# Tuning a nanobody against a ribonuclease P protein

The target is the protein component of ribonuclease P, a tRNA-processing enzyme, from a Patescibacteria bacterium.

Target sequence: MLKKANRINTTRELQKVYRGGKTLHTPALVVKFVAKLKTRIGFVISKKVSKQAVTRNRIKRVLREFMRVSIKKIQPGDYMIVVKPGADKYETFLIREQLEKSLKRSGLWQE

Starting nanobody: QVQLVESGGGLVQAGGSLRLSCAASGRTSSIDTMGWFRQAPGKERDIVAAIVISDGETYYADSVKGRFTISRDNAKNTVYLQMNSLKPEDTAVYYCNAVAYNPGRFDPEASWGQGTQVTVSS

Predicted complex (target, then binder):
């Protein structure tokens, strides 16, 4: 579970991350990043991904857990993770793999 | 509004090869990924392979790694799926997918083709 201090909690703050910074694309995800001194993470998953809340929450939980365990290994800053339509047709480990690969390829992963 | 046209499906014997094509038209400038999904009878539609248009990075389901290759025409909004060493369990309707992402929107949009049948006989 991400600590409260590591969450982006308002639509206004999500909008700021969404409009600025670096953008990373994967088949299931778009990741927006703005460098800051502290890491905060927000998630966007619409009903276009699935009308079932249980499905949307499962995807969000997997991604949130991956970000939580990765916090010491990624560049500090604001991350907004947008889940694309079609993501519900992936095994969740493949969605996590896409996120990890994108962070590593983009230079945001700090060994 | 992105339209997708698949081609290249058919009947092939196990061990054989097929190449699928998917051409995108319409509002193609905002497409950020394209890919292939498949649906076997009685099963849900599942990912096969996907490619990120901006950098060419590819992703594969474990069941097809080493046998299938997704690629793109670098000047066109067309992607291909080269399917080698085909097995009867690869039999499915294969659907092309494109996902568009516009700056300023939270909600990426997906487009799907009508599908092309691939049948692998033993």
């Amino acid at each position: 579970m991400l600590k409260k201090a590591n969450r982006i909690n308002t639509t206004r703050e999500l909008q700021k991350v969404y409009r600025g910074g670096k953008t990373l694309h994967t088949p299931a995800l778009v990741v927006k990043f703005v460098a800051k001194l502290k890491t905060r993470i927000g998630f966007v998953i619409s009903k276009k991904v699935s009308k079932q809340a249980v499905t949307r929450n499962r995807i969000k939980r997997v991604l949130r857990e991956f970000m939580r365990v990765s916090i010491k290994k990624i560049q500090p800053g604001d991350y907004m993770i947008v889940v694309k339509p079609g993501a519900d047709k992936y095994e969740t480990f493949l969605i996590r793999e896409q996120l990890e690969k994108s962070l590593k390829r983009s230079g945001l992963w700090q060994e | 509004q992105v339209q997708l046209v698949e081609s290249g499906g058919g009947l092939v014997q196990a061990g054989g090869s097929l190449r699928l094509s998917c051409a995108a038209s319409g509002r193609t400038s905002s497409i950020d990924t394209m890919g292939w999904f498949r649906q076997a009878p009685g099963k849900e539609r599942d990912i096969v392979a996907a490619i990120v248009i901006s950098d060419g990075e590819t992703y594969y389901a474990d069941s097809v790694k080493g046998r299938f290759t997704i690629s793109r025409d670098n000047a066109k909004n067309t992607v291909y799926l080269q399917m080698n060493s085909l097995k009867p369990e690869d039999t499915a309707v294969y659907y092309c997918n494109a996902v568009a992402y516009n700056p300023g929107r939270f909600d990426p949009e997906a487009s799907w083709g009508q599908g092309t049948q691939v049948t692998v006989s033993s």

The target's site combines ring-bearing residues (Tyr18, His25, Pro27, Tyr90) with positively charged ones (Lys48, Lys84, Lys89, Arg105). Numbering is sequential along each chain and follows no antibody scheme.

All structures and binding effects here are computed rather than measured. Each variant is built from, and compared with, the best design so far, called the reference.

## 1. T33I/D55Y

What does T33I/D55Y do to the starting design?

Prediction: Computed binding goes down sharply. Binder Thr33 touches target Pro27 and hydrogen-bonds to Lys84, while binder Asp55 forms a salt bridge with target Arg105. The variant has no reliable pose; losing either polar link could contribute.

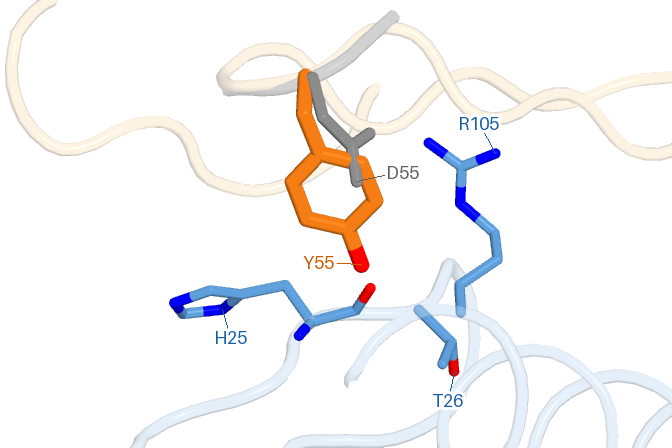
D55Y overlaid on the reference pose near target His25, Thr26 and Arg105, with the old side chain gray, the new one orange and target residues blue. Dashes in these pictures mark polar contacts in a single prediction; the discussion ignores those that don't recur across predictions.

## 2. V52E

How does V52E in CDR2 fare?

Prediction: It scores below the reference. Binder Val52 rests against target His25 and Thr26. The variant cannot be placed with confidence, but a charged group probably suits this close contact poorly.

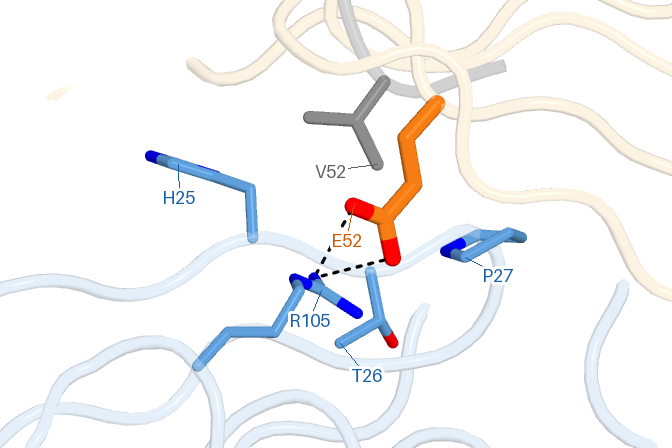
V52E beside target His25, Thr26, Pro27 and Arg105.

## 3. D32Y/F106T

What follows from D32Y/F106T?

Prediction: Predicted affinity is much lower. Binder Asp32 hydrogen-bonds to target His25 and pairs with Lys84; binder Phe106 lies against target Leu14, Tyr18, Val44 and Met80. No dependable pose emerges, and the lost charge, the lost ring or both may be responsible.

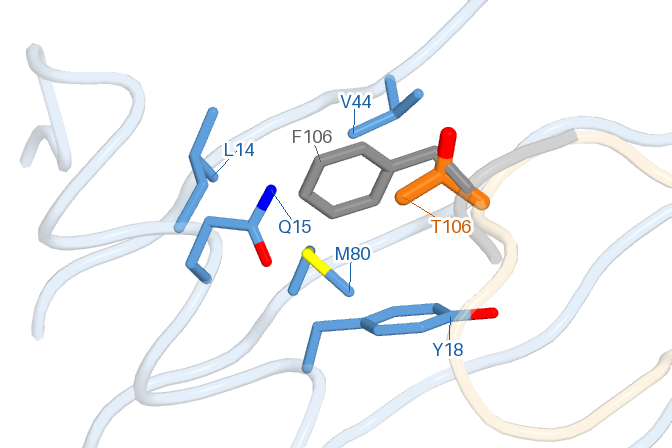
F106T overlaid on the reference pose near target Leu14, Tyr18, Val44 and Met80.

## 4. Y59R/D107E

Does Y59R/D107E change binding?

Prediction: It is predicted to diminish binding greatly. Binder Tyr59 contacts target Pro27 and Gln98, and binder Asp107 pairs with target Lys48. The new contacts are uncertain. Arginine adds charge and glutamate adds length, but their effects cannot be separated.

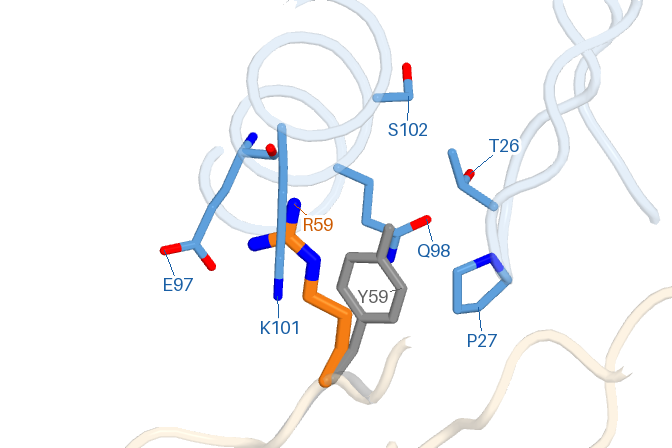
Y59R overlaid on the reference pose near target Pro27, Gln98 and Lys101.

## 5. D55G/E57H

What happens with D55G/E57H?

Prediction: Computed binding goes down. Both binder acids form salt bridges with target Arg105, and binder Glu57 also reaches target Lys101. Removing both charges may weaken this attraction, though there is no trustworthy pose to show it.

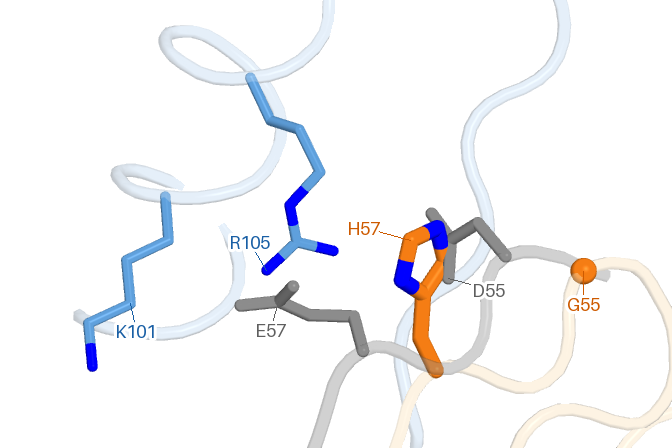
D55G/E57H beside target Lys101 and Arg105.

## 6. Y59D/F106S

Where does Y59D/F106S land?

Prediction: It scores far below the reference. Small polar residues replace the binder rings that cover target Pro27 and the patch around Tyr18. Lost nonpolar contact is a plausible cause, although the variant's placement is unresolved.

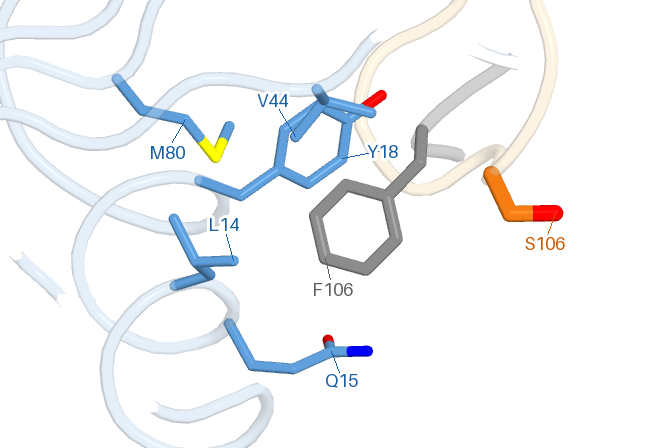
F106S overlaid on the reference pose near target Leu14, Tyr18, Val44 and Met80.

## 7. A50R/R105P

What is the effect of A50R/R105P in the binder?

Prediction: Computed binding is about unchanged, so the starting design remains the reference. Binder Arg50 keeps alanine's contact with target Pro27 and adds hydrogen bonds to the backbone of Pro27 and Pro85. Binder Pro105 rests on target Tyr18 instead of making a backbone hydrogen bond. Contacts also shift elsewhere, and gains may offset losses.

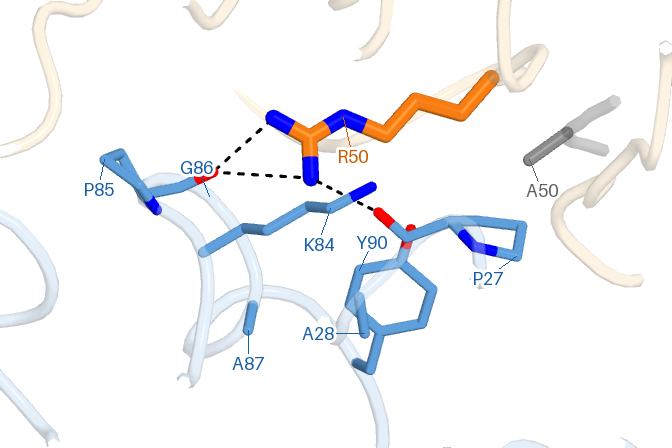
A50R beside target Pro27, Lys84 and Pro85.

## 8. Y59L

How does Y59L compare?

Prediction: It is predicted to boost binding and becomes the reference. Binder Leu59 retains the contacts with target Pro27 and Gln98 and adds Tyr90. Binder Val52 also reaches target Pro27, while binder Asp55 loses its salt bridge. A compact, branched hydrophobic side chain seems to fit here better than tyrosine.

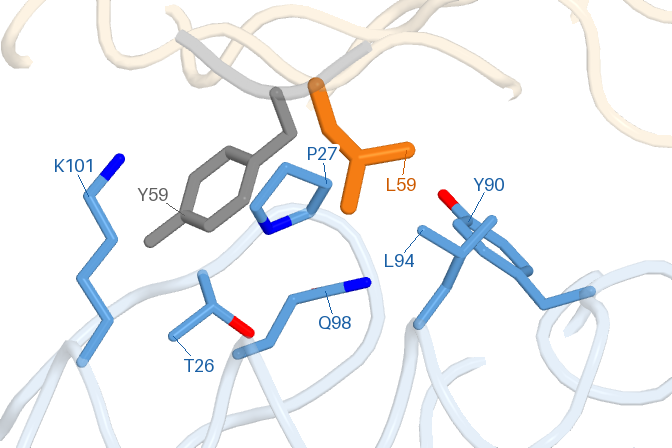
Y59L among target Pro27, Tyr90, Leu94 and Gln98.

## 9. L59K

What about L59K at the same position?

Prediction: Predicted affinity is far lower. Leucine's contacts with target Pro27, Tyr90 and Gln98 give way to an uncertain pose. This largely nonpolar spot probably accommodates charge poorly, consistent with the earlier arginine and aspartate variants.

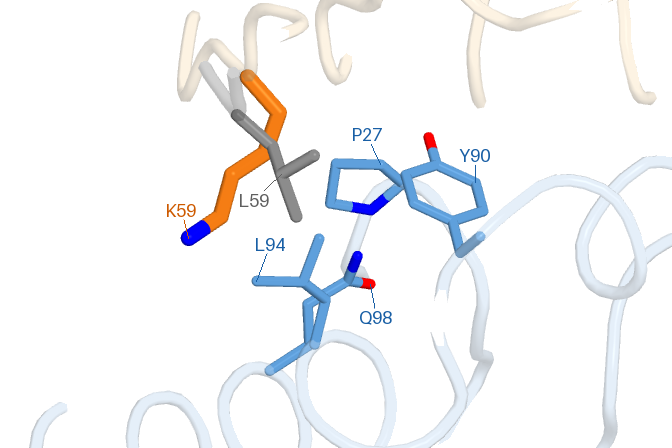
L59K among target Pro27, Tyr90, Leu94 and Gln98.

## 10. D32V

What does D32V in CDR1 do?

Prediction: Computed binding goes down steeply. Valine cannot reproduce the hydrogen bond from binder Asp32 to target His25 or its salt bridge with Lys84. No reliable pose remains, suggesting that these links anchor the loop.

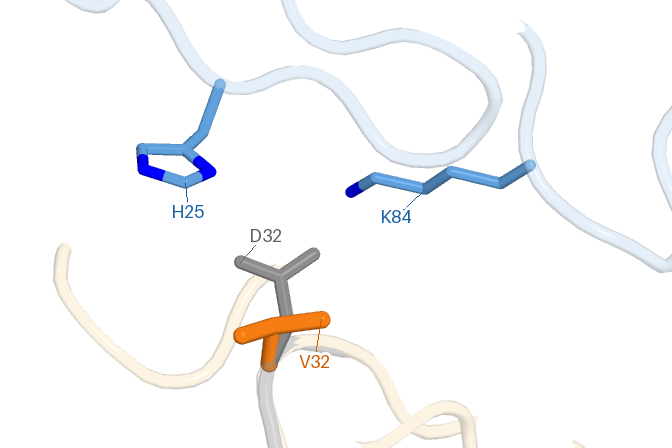
D32V overlaid on the reference pose near target His25 and Lys84.

## 11. E57Q/G104S

How does the design respond to E57Q/G104S?

Prediction: Predicted affinity is higher, and both mutations are carried forward. Binder Gln57 trades a salt bridge with target Arg105 for a hydrogen bond to the His25 backbone. Binder Ser104 makes a backbone hydrogen bond to target Tyr18, where glycine had no steady contact, and its CDR3 neighbors also gain contacts there. Either mutation could supply the benefit.

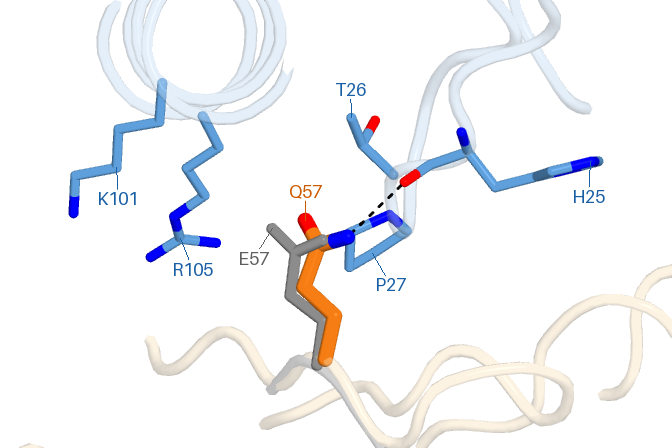
E57Q beside target His25, Lys101 and Arg105.

## 12. Y101W

What comes of enlarging a ring with Y101W?

Prediction: The variant scores below the reference. Binder Trp101 touches target Tyr18 and Val30 just as tyrosine does, so the contacts do not explain the drop.

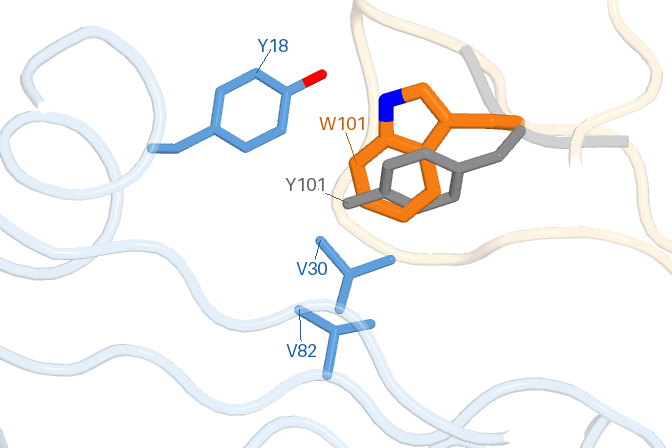
Y101W beside target Tyr18, Val30 and Val82.

## 13. Q57D/L59Y

How does Q57D/L59Y perform?

Prediction: It is predicted to diminish binding substantially. Binder Asp57 swaps the hydrogen bond to target His25 for salt bridges with Lys101 and Arg105. Binder Tyr59 gains target Lys101 but loses Tyr90, undoing an earlier favorable mutation. The added salt bridges apparently cannot make up for the losses.

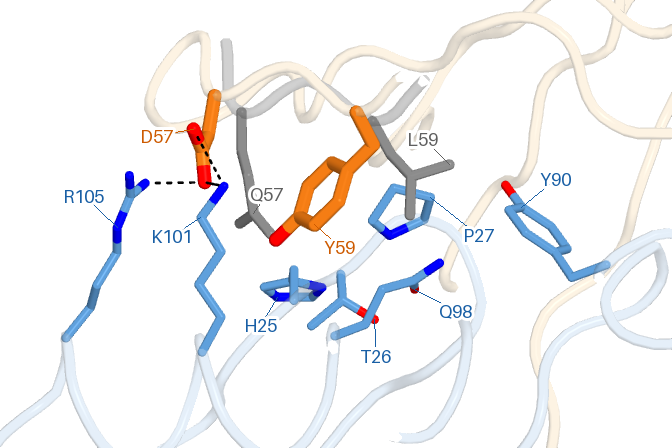
Q57D/L59Y near target His25, Pro27, Tyr90, Lys101 and Arg105.

## 14. T33N/A100S

What results from T33N/A100S?

Prediction: Computed binding goes up, making this the reference. Binder Asn33 preserves threonine's contacts with target Pro27 and Lys84 and adds a hydrogen bond to the Pro27 backbone. That bond may help. Binder residue 100 has no steady target contact before or after, but an indirect contribution remains possible.

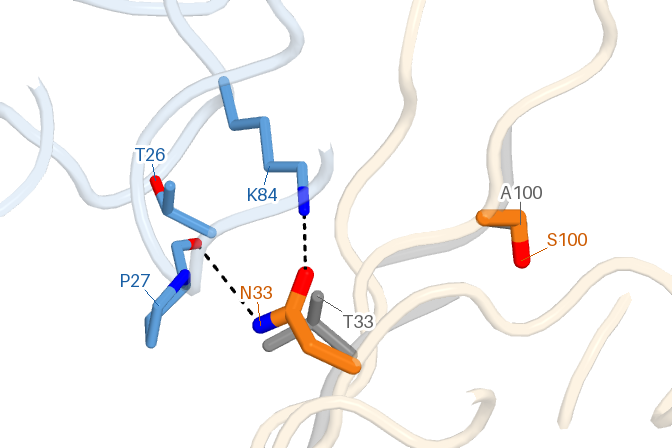
T33N/A100S with target Thr26, Pro27 and Lys84.

## 15. L59P/E109D

Does L59P/E109D shift binding?

Prediction: Predicted affinity is much lower. Binder Leu59 sits against target Pro27, Tyr90 and Gln98, and binder Glu109 pairs with target Lys48. The new pose is uncertain; proline may distort the backbone, and the shorter acid may reach less well.

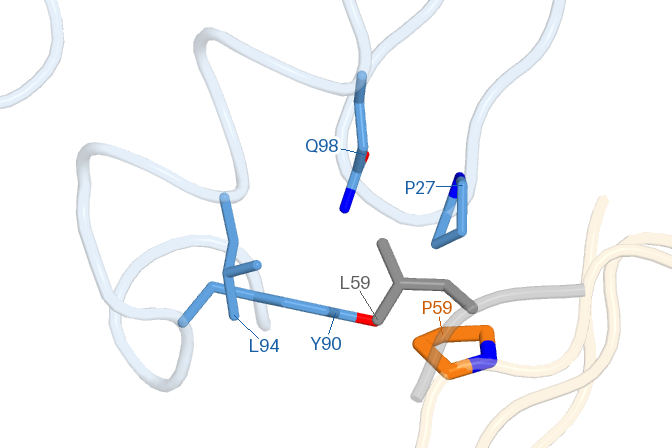
L59P among target Pro27, Tyr90, Leu94 and Gln98.

## 16. N33Y/L59G

Where does N33Y/L59G stand?

Prediction: It scores far below the reference. Tyrosine may be too bulky where binder Asn33 bonds to target Pro27 and Lys84, and glycine removes the side chain that meets target Tyr90. Without a dependable pose, both explanations are tentative.

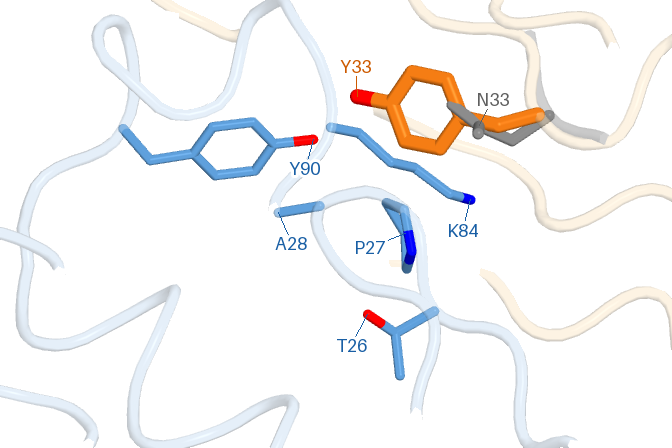
N33Y overlaid on the reference pose near target Pro27, Lys84 and Tyr90.

## 17. P103R/F106L

What does P103R/F106L do in CDR3?

Prediction: Computed binding goes down sharply. Binder Pro103 only grazes target Tyr18, whereas arginine brings a positive charge close to target Lys32. Binder Leu106 touches target Tyr18 and Met80 but lacks the backbone hydrogen bond that phenylalanine makes to Tyr18. Charge repulsion and the loss of the ring may both contribute.

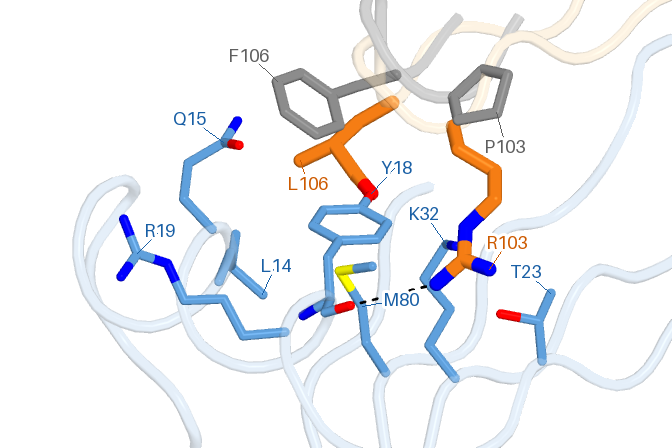
P103R/F106L near target Tyr18, Lys32 and Met80.

## The overall best design

The best design carries T33N/E57Q/Y59L/A100S/G104S. Its predicted affinity is far higher than the starting nanobody's, and its interface is modelled with confidence.

Final sequence: QVQLVESGGGLVQAGGSLRLSCAASGRTSSIDNMGWFRQAPGKERDIVAAIVISDGQTLYADSVKGRFTISRDNAKNTVYLQMNSLKPEDTAVYYCNAVSYNPSRFDPEASWGQGTQVTVSS

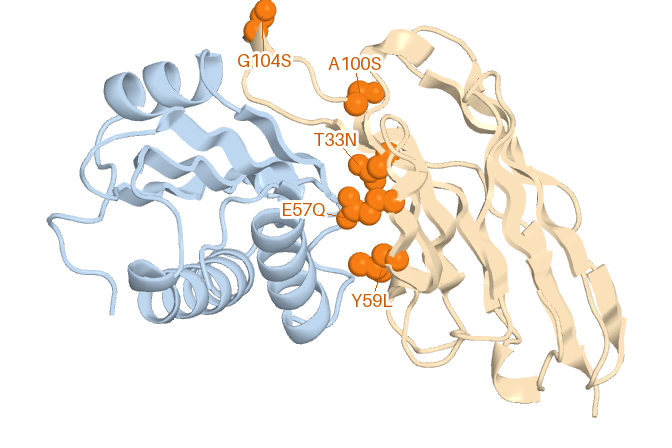
The final complex, with the target pale blue, the binder pale orange and side chains that differ from the start as orange spheres.

## What this target wants

Around target Pro27, the predictions favor compact hydrophobic residues: binder Val52, and Leu59, which also reaches target Tyr90. Beside them, they favor binder Asp32 linking target His25 and Lys84, and the neutral amides of binder Asn33 and Gln57 bonding to the target backbone. Each amide arrives with a serine mutation, so its individual benefit is unknown.

In CDR3, the favored design keeps binder Tyr101 and Phe106 against target Tyr18, with binder acids at 107 and 109 facing target Lys48.

Single mutations argue against glutamate at binder position 52, lysine at 59, valine at 32 and tryptophan at 101. Paired mutations suggest, less firmly, avoiding bulky hydrophobic residues at 33, arginine at 103 and loss of the ring at 106. Although the site is positively charged, the predictions favor close fit and well-placed hydrogen bonds over simply adding acids.